# Substitutions in a minibinder against ribosomal protein uS9

Target, small ribosomal subunit protein uS9 from the Parcubacteria group: MTTPTKTTAAKSKYLEAVGRRKRATARVRLTSATKNSYLVNSQSLKDYFKLESLTKIATRPLDQLEGAGHYSVSVKTAGGGIAAQAEAMSLGIARALVKADAEFKPALKRLSFLTRDSREKERRKFGLKKARKAPQWSKR

Starting binder: NERLRNLLYELIYYMREYPIAAEQFEIYVKWYEEDGDLPSLEEVEYFVEEYGITSEDVEEVLAEIREVYAALQ

Folding the sequences together gives this model.
Amino acid sequence: MTTPTKTTAAKSKYLEAVGRRKRATARVRLTSATKNSYLVNSQSLKDYFKLESLTKIATRPLDQLEGAGHYSVSVKTAGGGIAAQAEAMSLGIARALVKADAEFKPALKRLSFLTRDSREKERRKFGLKKARKAPQWSKR
Amino acid sequence: NERLRNLLYELIYYMREYPIAAEQFEIYVKWYEEDGDLPSLEEVEYFVEEYGITSEDVEEVLAEIREVYAALQ
């Protein structure tokens, strides 16, 4: 009783990217569809985020990118506050869209959906603070 | 792939000096365990790069992870 379609549907159906903001992480998976739809932690956008402003932040890259096509968007998110999670989801969608078509990258950068500045702040915070703390913290 | 899973958890361990990054990466790995799927190498590397991690232990584990992904091709 083998079904001829089970393995085909599983192995190449989605484009995936992770987005992060502060302490929040979002794993975004895009599957081609006839209309945009969203599931966040198995809930609707409204049920999960509660605030329309947050749902708009989360979905802006797909809403504002001309010619993006339509996707069923599945998101797992955790960590941080709900606003940070919406921003993490936004970045994940943007990165996944770049994987769908590299021609989207210039437009997504222009709209500021592909920011990476948090990397520099984290590196300075961990590296510099750790390296200088022991000799400089003998303060007294 | 049990070998890859073990390497990903080893990476989490060596990231412990960066506790936010380690916590975030562990959550990410656990999502793949739930799905029975594999993270892409690109996303694993992106995760490490985003926090600017410069540990020799992390780089060694990443090198082994890259070898596992190369063998899967």
């Amino acid at each position: 009783m083998t079904t001829p379609t089970k393995t085909t549907a599983a192995k190449s159906k989605y484009l995936e990217a992770v987005g992060r903001r502060k302490r929040a992480t979002a794993r975004v998976r895009l599957t081609s569809a006839t209309k945009n739809s969203y599931l966040v932690n198995s809930q609707s956008l409204k049920d999960y985020f509660k605030l329309e402003s947050l749902t708009k932040i989360a979905t802006r890259p797909l809403d504002q990118l001309e010619g993006a096509g339509h996707y069923s968007v599945s998101v797992k998110t955790a960590g941080g506050g709900i606003a940070a999670q919406a921003e993490a989801m936004s970045l994940g969608i943007a990165r996944a869209l770049v994987k769908a078509d590299a021609e989207f990258k210039p437009a997504l950068k222009r709209l500021s959906f592909l920011t990476r500045d948090s990397r520099e702040k984290e590196r300075r915070k961990f590296g510099l603070k750790k390296a200088r703390k022991a000799p400089q913290w003998s303060k007294r | 792939n049990e070998r890859l899973r073990n390497l990903l958890y080893e990476l989490i361990y060596y990231m412990r000096e960066y506790p936010i990054a380690a916590e975030q990466f562990e959550i990410y790995v656990k999502w793949y365990e739930e799905d029975g799927d594999l993270p892409s190498l690109e996303e694993v590397e992106y995760f490490v790069e985003e926090y600017g991690i410069t540990s020799e232990d992390v780089e060694e584990v990443l090198a082994e992870i890259r070898e596992v992904y190369a063998a899967l091709q």

Binder helices 2 and 3 lay across the target's strands, around V18, T25, R27, R29 and K76. Target loop residues R20 and R23 and helical R95 and K99 added to this site's positive charge.

All structures and binding effects were computed, so they are plausible estimates rather than measurements. Each design was built on the template, the best design so far. Residues belong to the binder unless marked as the target's.

## Y18F, E23A, D37E

Y18 grazed target F126, E23 salt-bridged target R23, and D37 hydrogen-bonded to target Y14. The mutant was predicted to bind much as the template did and was set aside. In a shifted pose, F18 lay against target E122, R123 and R124, and E37 added a bridge to target R29, perhaps offsetting the one lost with E23.

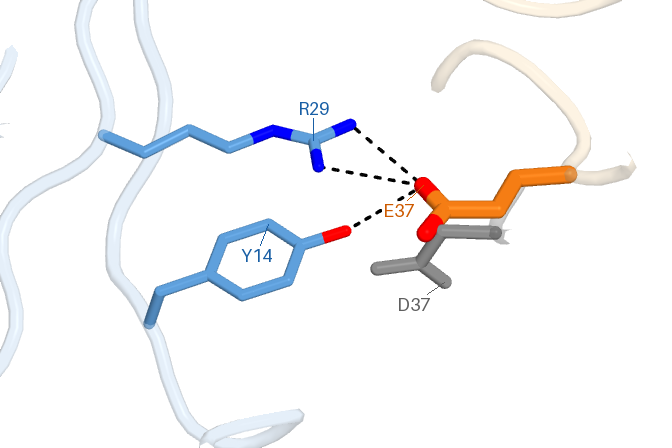
D37E with target Y14 and R29 (old side chain gray, new orange, target blue). Only one of the repeated predictions is pictured each time, with dashes for its possible hydrogen bonds; the description keeps to bonds found in a majority of the models.

## S55D

Loop residue S55 had no lasting target contact. Predicted binding moved upward, and this became the template. D55 made no lasting contact either, so the contacts left the gain unexplained, though extra negative charge may have suited this basic target.

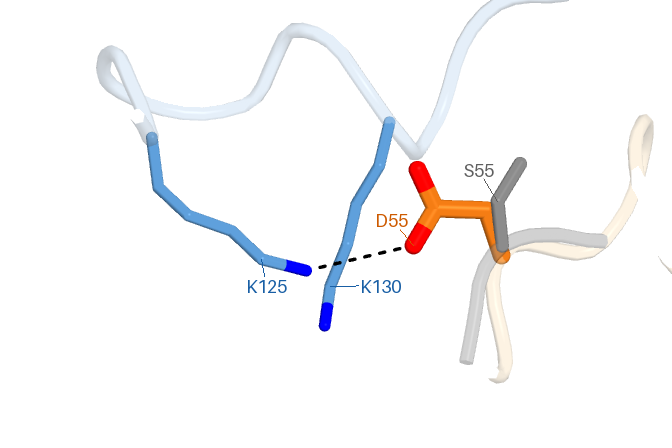
S55D with target K125 and K130, the old binder overlaid on the new pose.

## Y28N, E50R

Y28, in helix 2, covered target V18 and R27 and hydrogen-bonded to target E16; E50 grazed target R20. Modelled affinity decreased sharply, and the template stayed. No reliable pose emerged. Removing the ring and bringing arginine near a target arginine were both plausible causes.

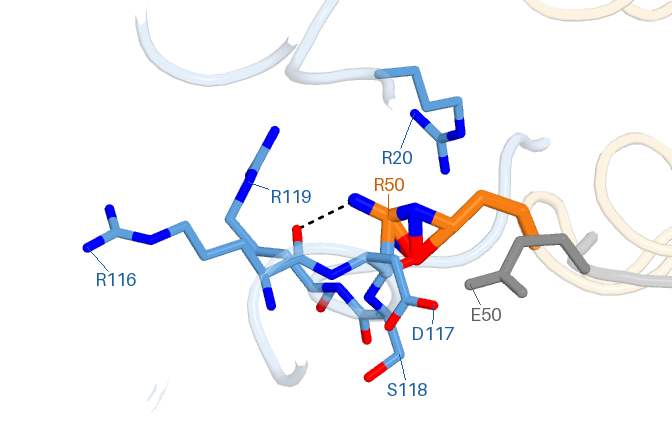
E50R with target R20, R116 and S118.

## I20H

I20, early in helix 2, rested against target R23 and E122. Binding held about steady, per the model, and I20 was retained. Histidine kept both partners and hydrogen-bonded to target R23, but the pose shifted and E23 lost its salt bridge, possibly an even trade.

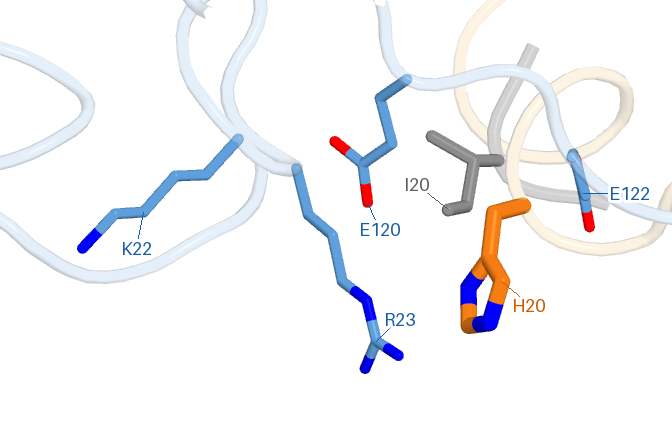
I20H with target R23 and E122.

## E10K, Y13I, E50P

E10 and Y13, in helix 1, lacked stable target contacts, and E50 skimmed target R20. The substitutions did essentially nothing to predicted binding and were dropped. K10 and I13 stayed unengaged and P50 only brushed target R116 and K121, suggesting these positions contributed little here.

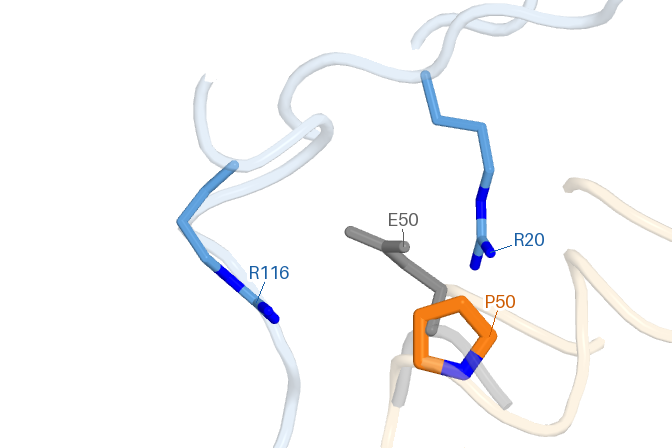
E50P with target R20 and R116.

## E17G, D35E, Y51A

Loop residue E17 brushed target R124 and K125, D35 salt-bridged target R27, R29 and K76, and Y51 leaned on target R20. The mutant was expected to bind far more avidly and became the template.

G17 formed a backbone-to-backbone hydrogen bond with target K125, E35 kept the bridges, and A51 largely released target R20. D55 now paired with target R124. Glycine's flexibility may have let the two loops meet, and glutamate's reach may have improved the bridges, but no substitution was isolated.

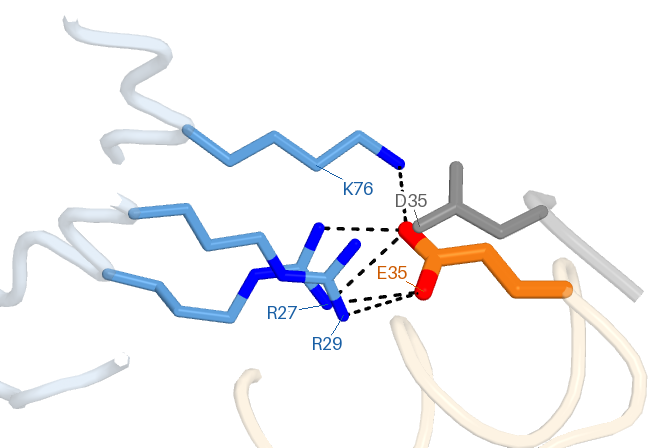
D35E with target R27, R29 and K76.

## Y28D, E43L

Y28 contacted target E16, V18 and R27. E43, in helix 3, hydrogen-bonded to the backbone of target V18 and bridged target R95 and K99. Predicted binding moved downward, so neither substitution was kept. D28 only hydrogen-bonded to target T25, and L43 only touched target V18. Lost ring packing and lost charge pairing probably both mattered.

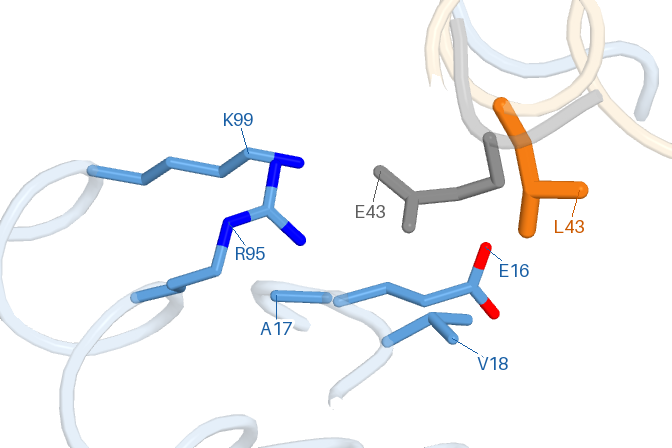
E43L with target V18, R95 and K99.

## Y18K, I20Y, E56D

Y18 lay against target E122 and R124, and I20 against target R23 and E122; E56 was unengaged. Computed affinity decreased, leaving the template in place. K18 lost target R124, perhaps through charge repulsion, and Y20 lost its packing and backbone hydrogen bond with target E122.

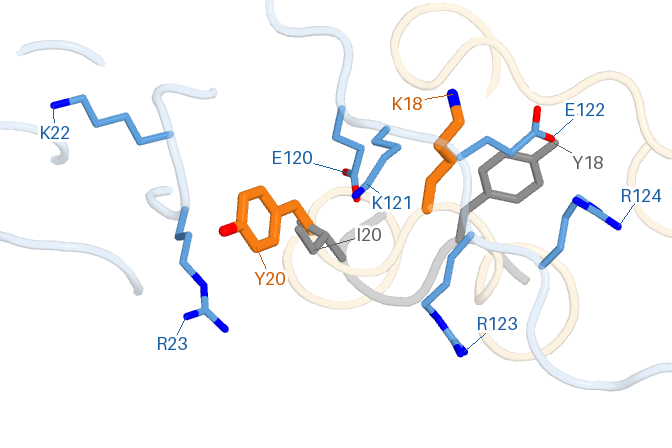
I20Y and Y18K with target R23, E122 and R124.

## E10N, E23Y, E35D

E10 had no regular partner, E23 bridged target R23, and E35 bridged target R27, R29 and K76. Binding dropped, per the model, and the design was discarded. N10 scarcely reached the target, Y23 traded its bridge for contact with target G79, and D35 kept its bridges. Reduced negative charge or the shorter reach at 35 may have been responsible.

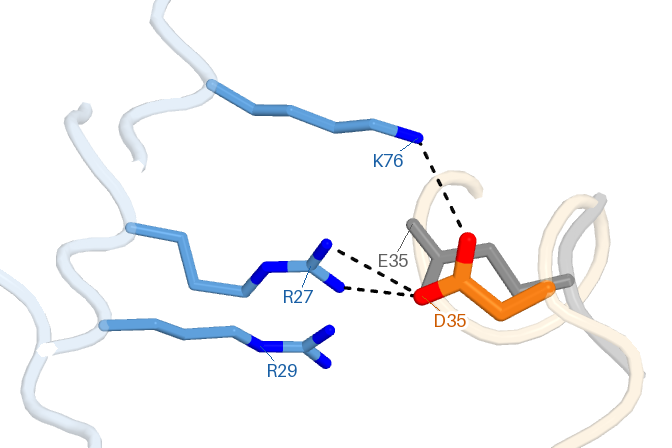
E35D with target R27, R29 and K76.

## R16H, E42L, D55W

R16 grazed target L128, while E42 and D55 paired with target K99 and R124, respectively. The substitutions greatly reduced predicted binding and were not retained. The binder could not be placed reliably, but removing both acids was a likely cause.

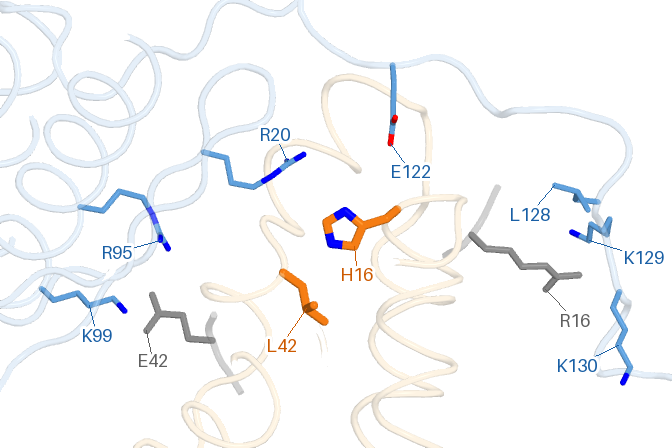
R16H and E42L, overlaid on the earlier pose, with target K99 and L128.

## Y18M, P19R

Y18 rested on target E122 and R124, and P19 on target K125. The mutant was expected to bind about like the template, which stayed. M18 kept the same partners, suggesting a ring was unnecessary, and R19 made a backbone hydrogen bond to target E122.

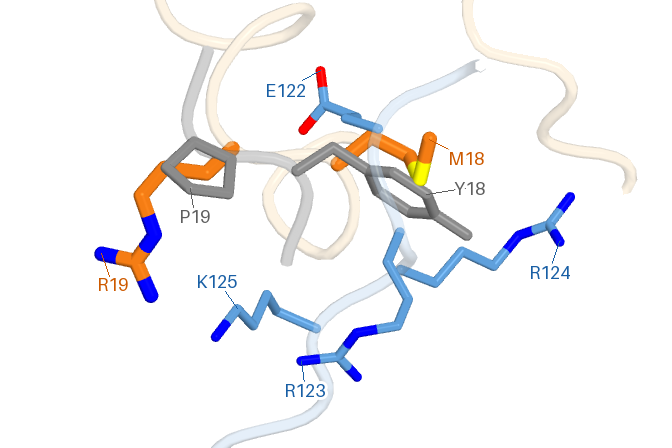
Y18M and P19R with target E122, R124 and K125.

## E23D, E35W

On helix 2, E23 paired with target R23, and E35 with target R27, R29 and K76. Predicted binding moved steeply downward; both glutamates stayed. D23 lost contact, W35 merely brushed target K76, and E34 lost its bridge to that lysine. Since an earlier design had tolerated E23A, leaving the basic cluster unpaired seemed the larger cost.

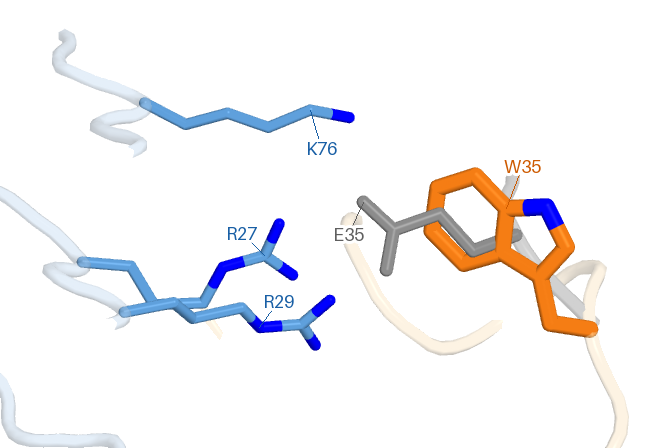
E35W with target R27, R29 and K76.

## E43Q, D55Q, D57H

E43 bridged target R95 and K99, D55 bridged target R124, and D57 was unengaged. Modelled affinity decreased, and the template stood. In a shifted pose, Q43 hydrogen-bonded to target V18 and R95, Q55 touched target R124, and H57 grazed target W137. Neutral amides apparently could not replace the salt bridges.

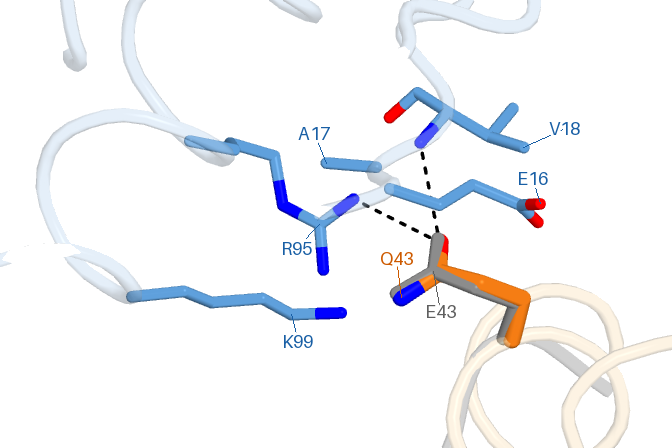
E43Q with target V18, R95 and K99.

## I20R, E42Y, D57Y

I20 contacted target R23 and E122, E42 bridged target K99, and D57 had no stable partner. Binding fell, per the model, and nothing was carried forward. R20 lay against target K22 and R23, and Y42 touched target K99 without a bridge. Poorer charge matching may have outweighed Y57's new packing against target A131 and R132.

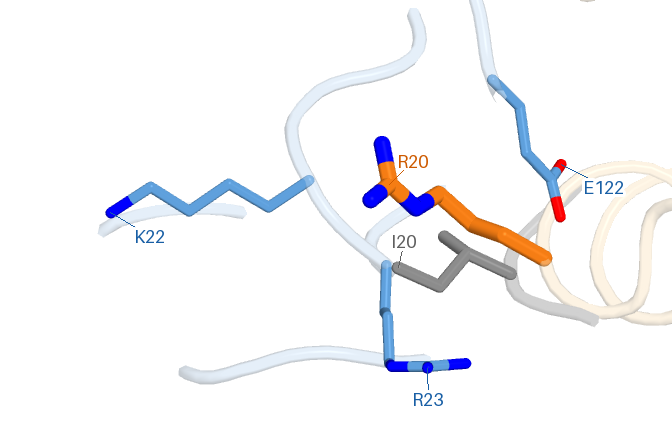
I20R with target K22, R23 and E122.

## Y13W, I20K, E35Q

Y13 was unengaged, I20 touched target R23 and E122, and E35 bridged target R27, R29 and K76. The substitutions sharply reduced predicted binding and were dropped. No dependable pose was found. Neutralizing E35 and adding lysine near target R23 plausibly weakened the electrostatic attraction.

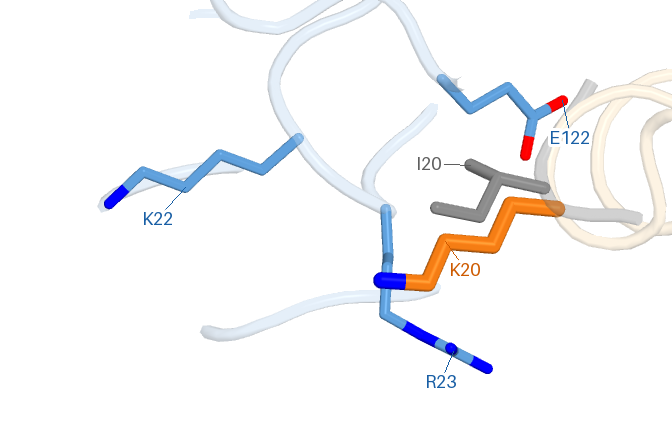
I20K, overlaid on the earlier pose, with target K22, R23 and E122.

## F25L, D57A

Neither F25, in helix 2, nor D57, in helix 4, consistently touched the target. The mutant was predicted to bind more avidly and became the template. A57 settled against target R132, while Y14 hydrogen-bonded to the backbone of target K133, and Y18 to target R124. Small alanine may have let this target loop approach, though L25, still without target contact, could have helped indirectly.

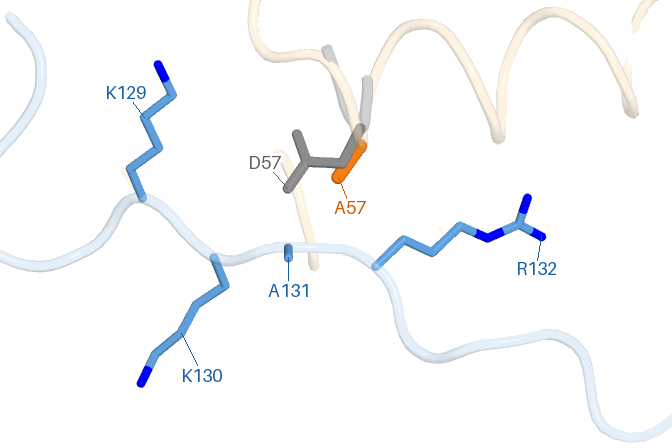
D57A with target K130, A131 and R132.

## I27R, E42K, V61A

I27 sat against target A78, E42 bridged target K99, and V61 touched target R132. Predicted binding moved far downward, and the template stayed. R27 kept target A78 and hydrogen-bonded to target T25, but K42 and A61 lost contact, and E10 lost its bridge to target R132. Added positive charge and lost packing were likely contributors.

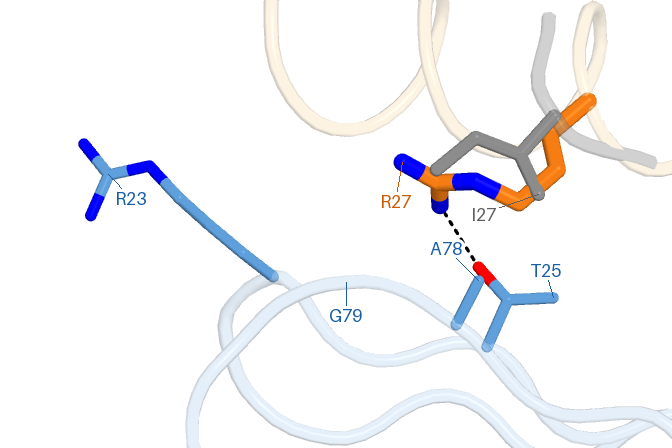
I27R with target T25 and A78.

## E17G, F25L, D35E, Y51A, S55D and D57A together

The best design carried these substitutions: NERLRNLLYELIYYMRGYPIAAEQLEIYVKWYEEEGDLPSLEEVEYFVEEAGITDEAVEEVLAEIREVYAALQ

It was predicted to bind far better than the starting binder, with a confidently modelled interface.

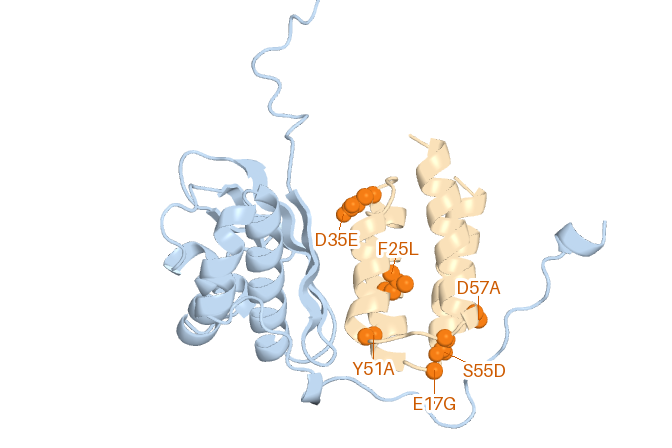
The final complex, target pale blue and binder pale orange, with substituted side chains as orange spheres.

The predictions favored acids facing the target's basic residues: E35 at target R27, R29 and K76, E42 at target K99, E43 at target R95 and K99, and D55 at target R124. Aromatic Y28, W31, Y32, Y46 and F47 covered the target's strands, although only Y28 was varied.

The favored design also engaged the target's long loop, with glycine at 17, sizeable uncharged side chains at 18 and 20, and compact nonpolar ones at 57 and 61. Mostly on evidence from combined substitutions, the predictions argued against removing those acids, replacing Y28 with a small polar residue, or placing positive charge at 18, 20 or 42.